The starting design is a nanobody that sits against a methionyl-tRNA formyltransferase from Comamonas, possibly a single domain of the enzyme, using its three CDR loops and part of its framework.

Target: MSNPKTVQIIPANDWFFIHDAADSKRPVVHSIAAWALKEDGATVGLIGGVQTGPGTVSPVSRLVGVPPVLGTYKHLRDLSQAEREALESKS

Starting design: QVQLVESGGGLVQAGGSLRLSCAASGSIFSSSDLGWYRQAPGKQRELVAAISSVGIPFYADSVKGRFTISRDNAKNTVYLQMNSLKPGDTAVYYCNLAYHSGGRQYNYWGQGTQVTVSS

Structure prediction before any mutation:
């Protein structure tokens, strides 16, 4: 059985996927750029990338699903202080 | 309503190989992320390998180059090929299925299969 097709992509704001770092309980925070709705009802957070470099001046659409690890989706208002700090240090 | 059944564990000498299988019931396998976790006595459960719904694999540093995760959506089965086994790989290995819906991750676990690597 093939992977279900994406039937809709919905922009996301202020949503994040959080998981523990591989070697500790420190949070790793990924900003969700969009939601992919799959035809079977799955809804997967997509993390966006900006491809930058000498010949690339505009974002290239490089949306991938969140890492396949244990984690939690949270809205900005629900982030812990540690998670907010992890998010700020990445940017 | 997802049940996961692991198989393929056993006793093997160092340097040997084993292939673990995990068969899933239900209809959400192909849209889900699959993973193998392990827990040795007195240690925390740790990720060994995972494979996304679109087939992208991820590995713990300790098993890179030795273990290979794969999935067969037609059979609702995820596999872990374990080569060059070391005594430190001894653990109970658990299959995980993670389904993402409604802004939540739903996790399902098998009962585990023992892998014992003798020197």
């Amino acid at each position: 059985m093939s992977n279900p097709k994406t039937v809709q992509i919905i922009p996301a704001n202020d949503w994040f996927f959080i998981h523990d770092a591989a070697d500790s309980k420190r949070p790793v925070v990924h900003s969700i750029a969009a939601w992919a709705l799959k035809e079977d009802g799955a809804t997967v957070g997509l993390i966006g990338g900006v491809q930058t470099g000498p010949g690339t001046v505009s974002p290239v659409s490089r949306l991938v699903g969140v890492p396949p690890v244990l984690g939690t989706y949270k809205h900005l208002r629900d982030l812990s202080q540690a998670e907010r700090e992890a998010l700020e240090s990445k940017s | 309503q997802v049940q996961l059944v692991e198989s393929g564990g056993g006793l093997v000498q160092a340097g040997g190989s084993l292939r673990l299988s995990c068969a899933a019931s239900g209809s959400i396998f192909s849209s889900s992320d699959l993973g193998w976790y392990r827990q040795a006595p007195g240690k925390q459960r740790e990720l060994v390998a995972a494979i996304s719904s679109v087939g992208i694999p991820f590995y713990a540093d300790s098993v890179k180059g030795r273990f290979t995760i794969s999935r067969d959506n037609a059979k609702n089965t995820v596999y872990l090929q374990m080569n060059s086994l070391k005594p430190g790989d001894t653990a109970v290995y658990y299959c995980n299925l993670a389904y993402h819906s409604g802004g939540r991750q739903y996790n399902y676990w098998g009962q585990g299969t023992q892998v014992t690597v003798s020197s």

Residues are numbered sequentially along each chain, not by an antibody scheme. The binder's Asp33, Ala50 and Phe58 surround the target's loop residue Pro68, while framework Tyr37 and Trp109 cover neighboring Leu70. CDR3 runs along the target strand holding Ala42, Thr43 and Val44, and the binder's Ser53 and Asn73 reach the target's N-terminus. All structures and binding effects here are computed, not measured, and may be mistaken.

The first design combines S30A and S31G in CDR1 with Y99R in CDR3. Ser30 brushes the target's N-terminus, Ser31 hydrogen-bonds to its Asp40, and Tyr99 rests on its Ala42, bonding to that backbone. The set is predicted to be helpful and becomes the working design. Arg99 still lies on Ala42 and now forms a salt bridge and a backbone hydrogen bond with Asp40, while Ala30 and Gly31 make only light contact and the binder's Asn73 leaves Met1. The charge pair plausibly outweighs the lost serine bond, though no change is tested alone.

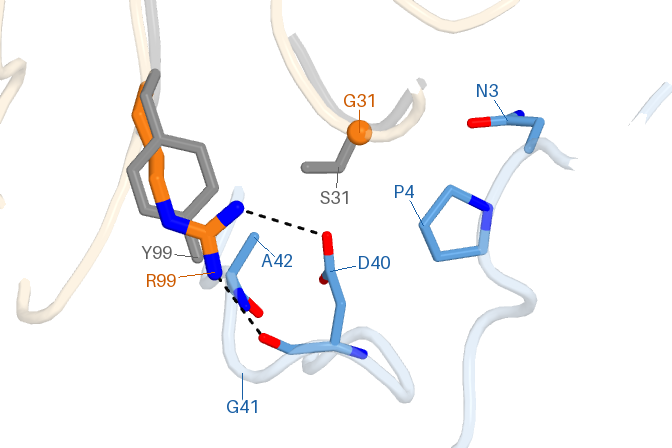
Y99R and S31G near the target's Asn3, Pro4, Asp40 and Ala42, with old side chains gray, new ones orange and target residues blue. In every panel, a dashed line is a polar contact in that particular model; the description keeps to bonds found in a majority of the models.

N96H replaces an asparagine at the base of CDR3 that only grazes the target's Leu70. This change is computed to be favorable and is kept. His96 settles against Leu70, as does the binder's Asn107, while its Leu47 meets the target's Val69 and its Gln105 meets Gly71. The broader ring probably completes a snug enclosure around the leucine.

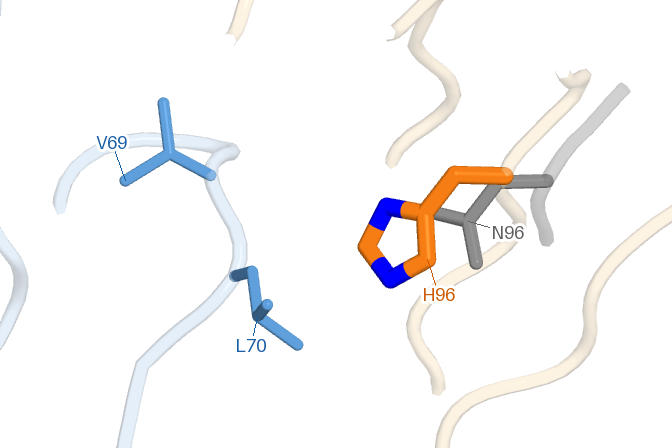
N96H beside the target's Val69 and Leu70.

Next come S52T, H96M and S101N. Ser52 in CDR2 lies against the target's Pro68, His96 against Leu70, and Ser101 in CDR3 skims Gly41 and Thr43. Together they are predicted to be very harmful. The new residues keep similar contacts, but the binder's Leu47 loses Val69, and its Gln105 gives up Gly71 while gaining Phe17. The fit around the target's loop seems disturbed, with no single change clearly responsible.

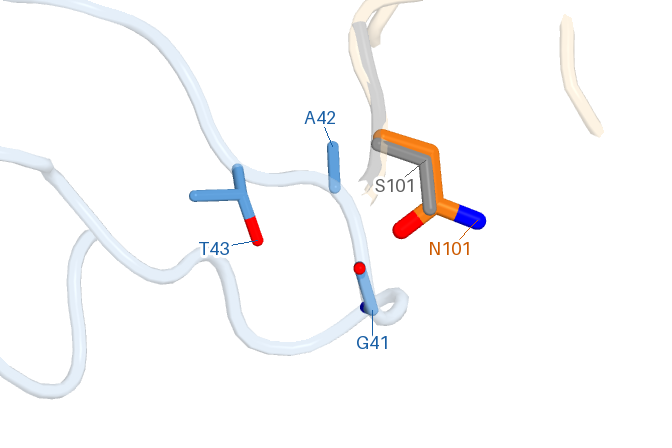
S101N near the target's Gly41, Ala42 and Thr43.

G31S and S101I alter two lightly engaged residues, Gly31 near the target's Asn3, Pro4 and Asp40, and Ser101 near Gly41 and Thr43. The computed effect is unfavorable. Ser31 leans on Pro4 and recovers its hydrogen bond to Asp40, but the binder's Arg99 loses both the salt bridge and its contact with Ala42. Serine and arginine may compete for one carboxylate, although Ile101, still peripheral, could also contribute.

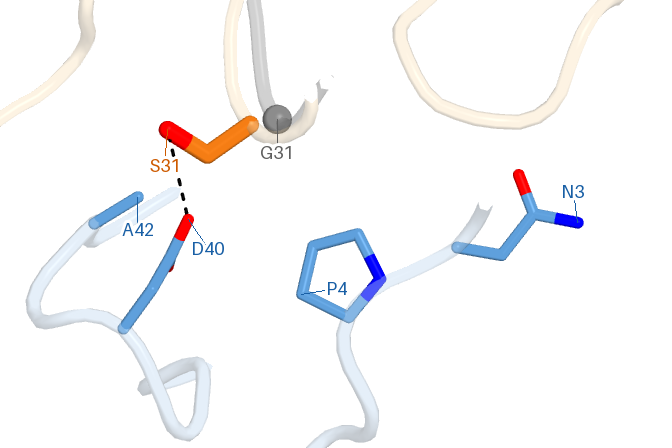
G31S among the target's Asn3, Pro4, Asp40 and Ala42.

L34F, I51F and S53Y put aromatic rings into CDR1 and CDR2. Leu34 and Ile51 scarcely reach the target's Pro68, and Ser53 now only brushes Asn3. This design is computed to be strongly unfavorable. Tyr53 gains contact with Pro4, Lys38 and Val44, yet neither phenylalanine engages the target appreciably. Positions 34 and 51 usually face a nanobody's core, so larger rings there may distort the loops.

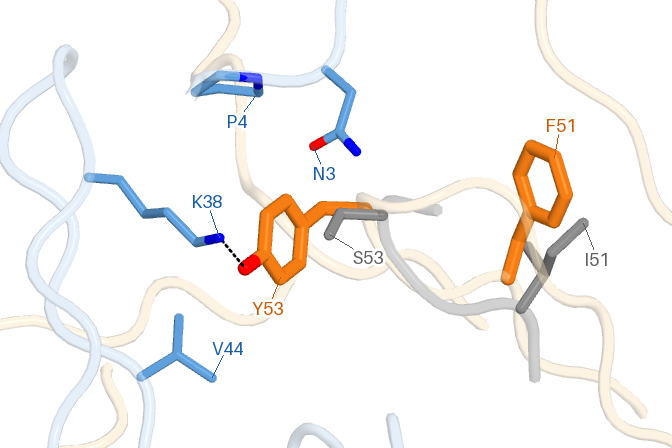
S53Y and I51F with the target's Asn3, Pro4, Lys38 and Val44.

Another design makes A50L, S101N and G103A. Ala50 sits against the target's Pro68, Ser101 skims Gly41 and Thr43, and Gly103 lies loosely by Trp15, Trp35 and Tyr73. The prediction is that these are severely harmful, and no reliable binding arrangement emerges. Leucine may crowd the proline, or CDR3 may need its flexible glycine.

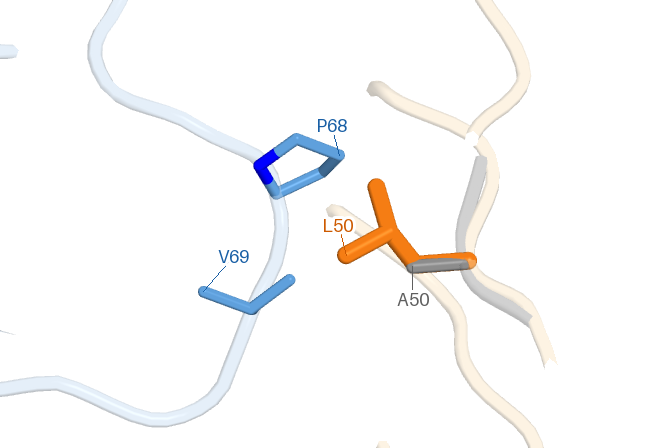
A50L, laid onto the earlier design's pose, beside the target's Pro68 and Val69.

S101A removes just the hydroxyl from the serine near the target's Gly41 and Thr43. It is predicted to be harmless but no real gain, so the working design keeps serine. Alanine makes the same faint contacts, suggesting that the hydroxyl contributes little.

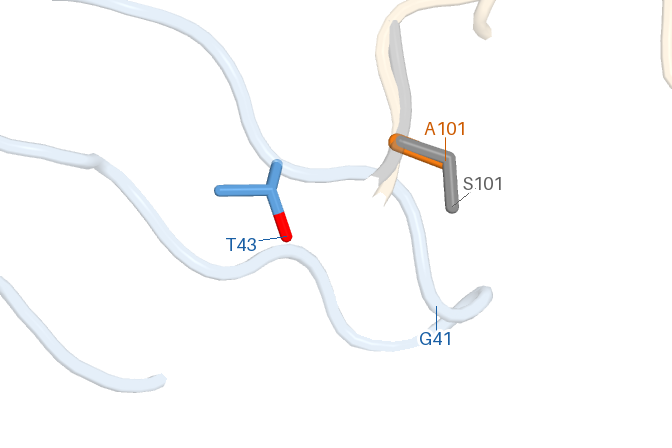
S101A next to the target's Gly41 and Thr43.

H100I replaces a CDR3 histidine that pairs backbone to backbone with the target's Thr43, lies against Val44 and Tyr73, and hydrogen-bonds to that tyrosine. On its own, the change is computed to be highly unfavorable, leaving the binder without a dependable position. Isoleucine offers neither a flat ring nor a side-chain hydrogen bond, so the site probably needs histidine's shape, its polarity or both.

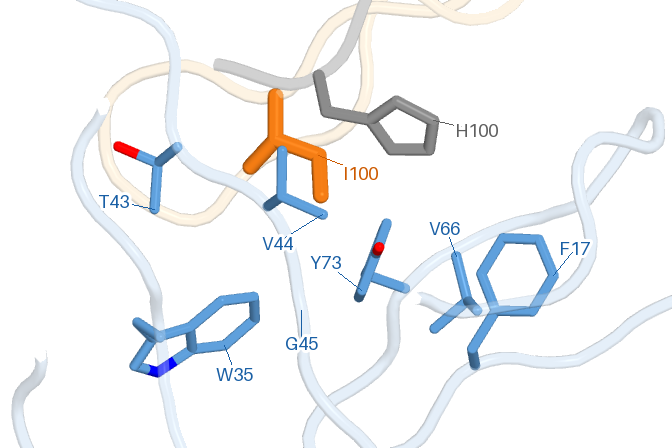
H100I amid the target's Phe17, Trp35, Thr43, Val44 and Tyr73.

D33E and S52V enlarge two residues that both touch the target's Pro68. The pair is predicted to be very harmful. The complex cannot be modelled with confidence, perhaps because the longer acid or the branched valine leaves the proline too little room.

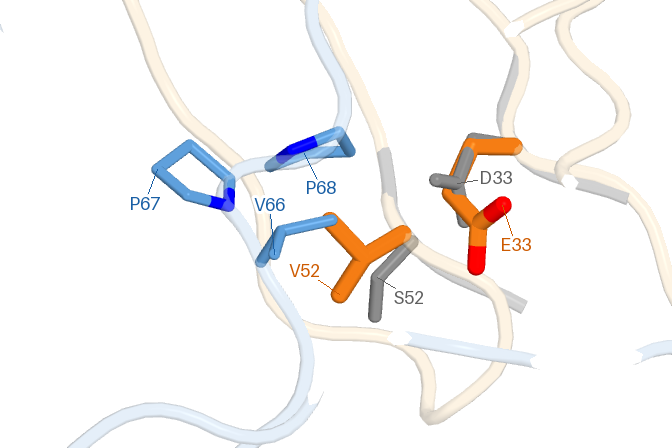
D33E and S52V, overlaid on the earlier design's pose, by the target's Val66, Pro67 and Pro68.

In G31R, D33Y and F58L, the glycine starts at the fringe of the target's Asn3, Pro4 and Asp40, while Asp33 and Phe58 flank Pro68. The combination is computed to be strongly unfavorable. No trustworthy pose results, and the much greater bulk in CDR1 is a plausible cause.

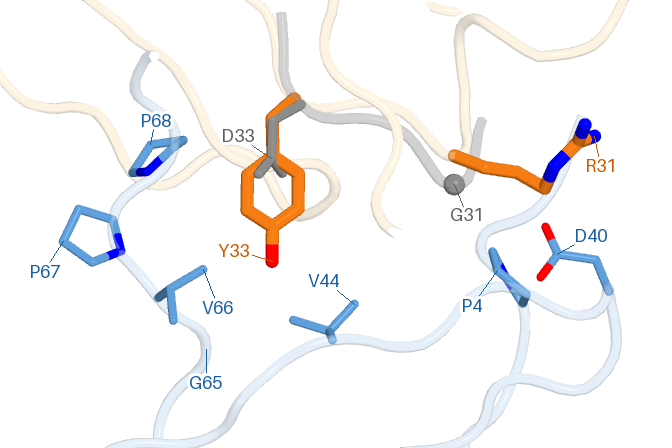
G31R and D33Y with the target's Pro4, Asp40, Pro67 and Pro68.

S52A and F58L trim two CDR2 residues that rest on the target's Pro68. This pair is predicted to be helpful, and both changes enter the working design. Ala52 stays against the proline, whereas Leu58 only brushes Pro68 and Val69. The contacts do not explain the gain, though a small nonpolar group may suit the proline ring better than a hydroxyl.

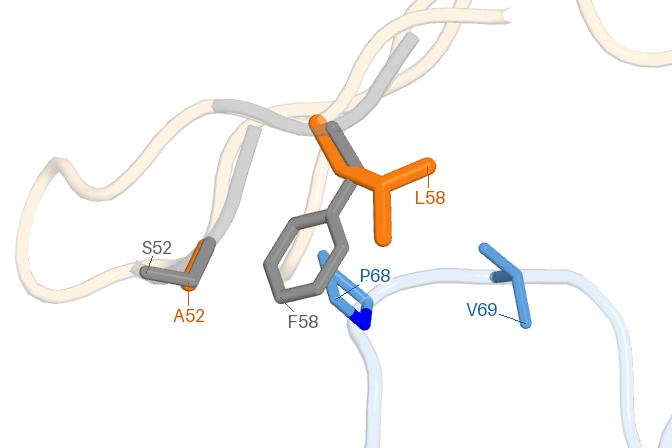
S52A and F58L around the target's Pro68 and Val69.

L34F returns alongside Q105D. Leu34 hardly meets the target's Pro68, while Gln105 in CDR3 hydrogen-bonds to the backbone of Val69 and Gly71 and lies against Gly71 and Tyr73. The outcome is computed to be highly unfavorable, with the binding mode unresolved. Aspartate is shorter and cannot donate hydrogen bonds as glutamine does, but Phe34, present in an earlier setback, is also suspect.

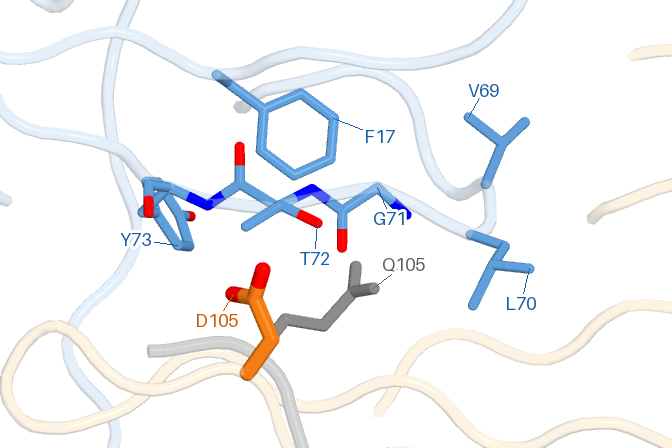
Q105D, placed on the earlier design's pose, near the target's Val69, Leu70, Gly71 and Tyr73.

D33L and I51Y change one residue that presses on the target's Pro68 and another that just grazes it. They are predicted to be severely harmful. With no credible complex to inspect, the lost charge at 33 and crowding at 51 both remain possible reasons.

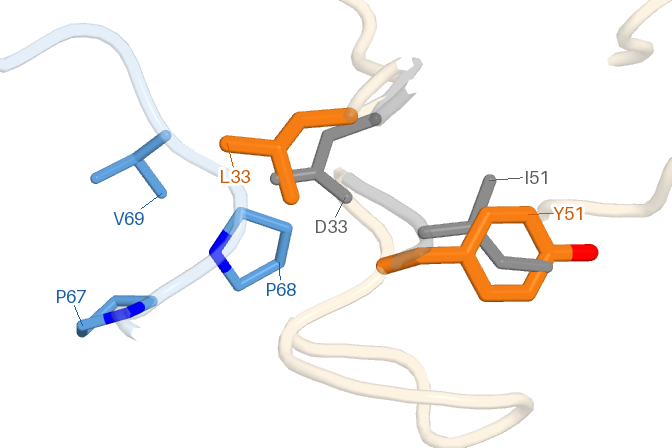
D33L and I51Y, superposed on the earlier design's pose, by the target's Pro67, Pro68 and Val69.

G31N, G102S and Q105Y follow. Gly31 lightly touches the target's Pro4 and Asp40, Gly102 skims Thr43, and Gln105 holds the backbone of Val69 and Gly71. The result is computed to be very unfavorable, and the binder's placement becomes uncertain. Tyrosine probably cannot reproduce the amide's bonds, and losing the glycines may strain the loops.

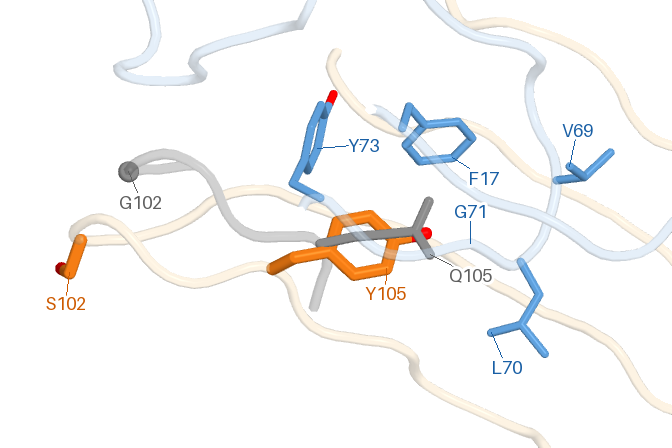
Q105Y and G102S, set on the earlier design's pose, with the target's Phe17, Val69, Gly71 and Tyr73.

R99P and R104Y exchange two CDR3 arginines, the first salt-bridged to the target's Asp40 and the second only glancing off Tyr73. This design is predicted to be very harmful and yields no convincing pose. Proline removes the charge pair and constrains the backbone next to the binder's His100, making it the likelier cause.

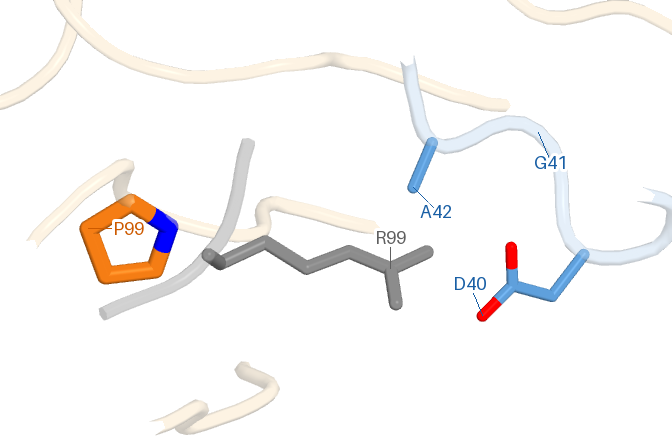
R99P beside the target's Asp40, Gly41 and Ala42.

G31V, D33E and R104A act on the glycine near the target's Pro4 and Asp40, the aspartate against Pro68 and the arginine at the edge of Tyr73. Their computed effect is strongly unfavorable, with no well-defined complex. Both designs carrying Glu33 fare badly, hinting that length matters there even when charge is preserved.

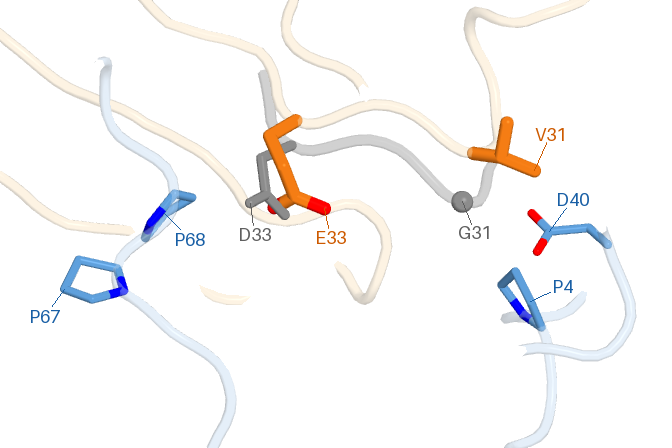
G31V and D33E near the target's Pro4, Asp40, Pro67 and Pro68.

A30Q, R99I and Q105K replace Ala30, which now rests on the target's Met1, along with the binder's partners for Asp40 and for the Val69 and Gly71 backbone. The set is predicted to be highly harmful. No pose can be assigned reliably, probably because CDR3 loses polar anchors on both sides.

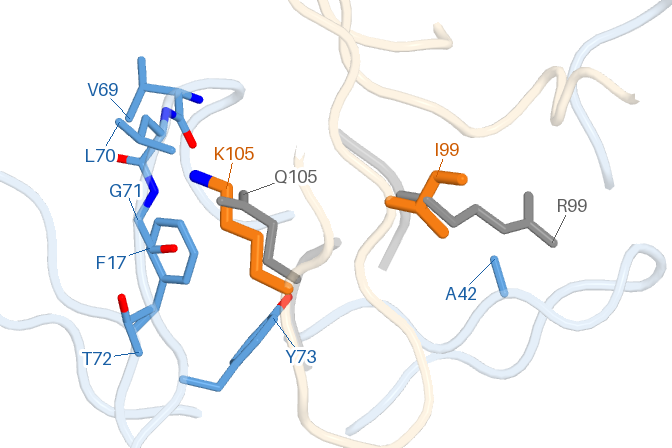
Q105K and R99I, mapped onto the earlier design's pose, with the target's Ala42, Val69, Gly71 and Tyr73.

A30S, L58Y and H96N alter the alanine on the target's Met1, the leucine loosely beside Pro68 and Val69, and the histidine on Leu70. These are computed to be unfavorable. Tyr58 fits more closely against Pro68 and Val69, but Ser30 leaves Met1, and Asn96 and the binder's Asn107 fall away from Leu70. Gln105 also loses its close fit with Gly71 and Tyr73. Much of this reverses what N96H brought, implicating the loss of histidine.

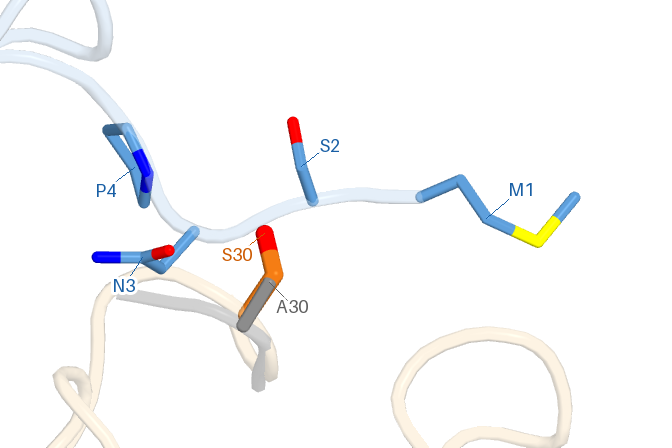
A30S near the target's Met1, Ser2, Asn3 and Pro4.

The best design overall carries S30A, S31G, S52A, F58L, N96H and Y99R. It is predicted to bind far better than the start, with a confidently modelled interface.

Final design: QVQLVESGGGLVQAGGSLRLSCAASGSIFAGSDLGWYRQAPGKQRELVAAIASVGIPLYADSVKGRFTISRDNAKNTVYLQMNSLKPGDTAVYYCHLARHSGGRQYNYWGQGTQVTVSS

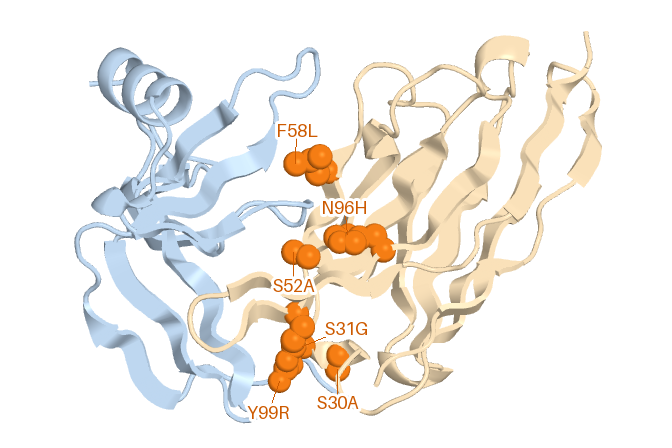
The whole final complex, with the target pale blue, the binder pale orange and side chains that differ from the start as orange spheres.

The predictions favor a binder that grips the target's Pro68–Leu70 loop and the nearby strand together. Pro68 suits compact neighbors, namely Asp33, Ala50 and Ala52. Leu70 suits an enclosure of rings, with His96 joining Tyr37 and Trp109, supported by Asn107. In CDR3, the favored residues are a long cation at 99 for the target's Asp40, histidine at 100 for its Thr43, Val44 and Tyr73, and glutamine at 105 for the backbone of its Val69 and Gly71. Glycine at 31 appears to leave Asp40 free for the arginine, and 101 accepts serine or alanine.

The predictions argue against added bulk around Pro68 at 33, 50 and 52, aromatic rings at 34 and 51, and replacing the polar anchors of CDR3. The case is firmest for His96 and His100, whose effects are seen in single changes, while most of the rest is inferred from combinations.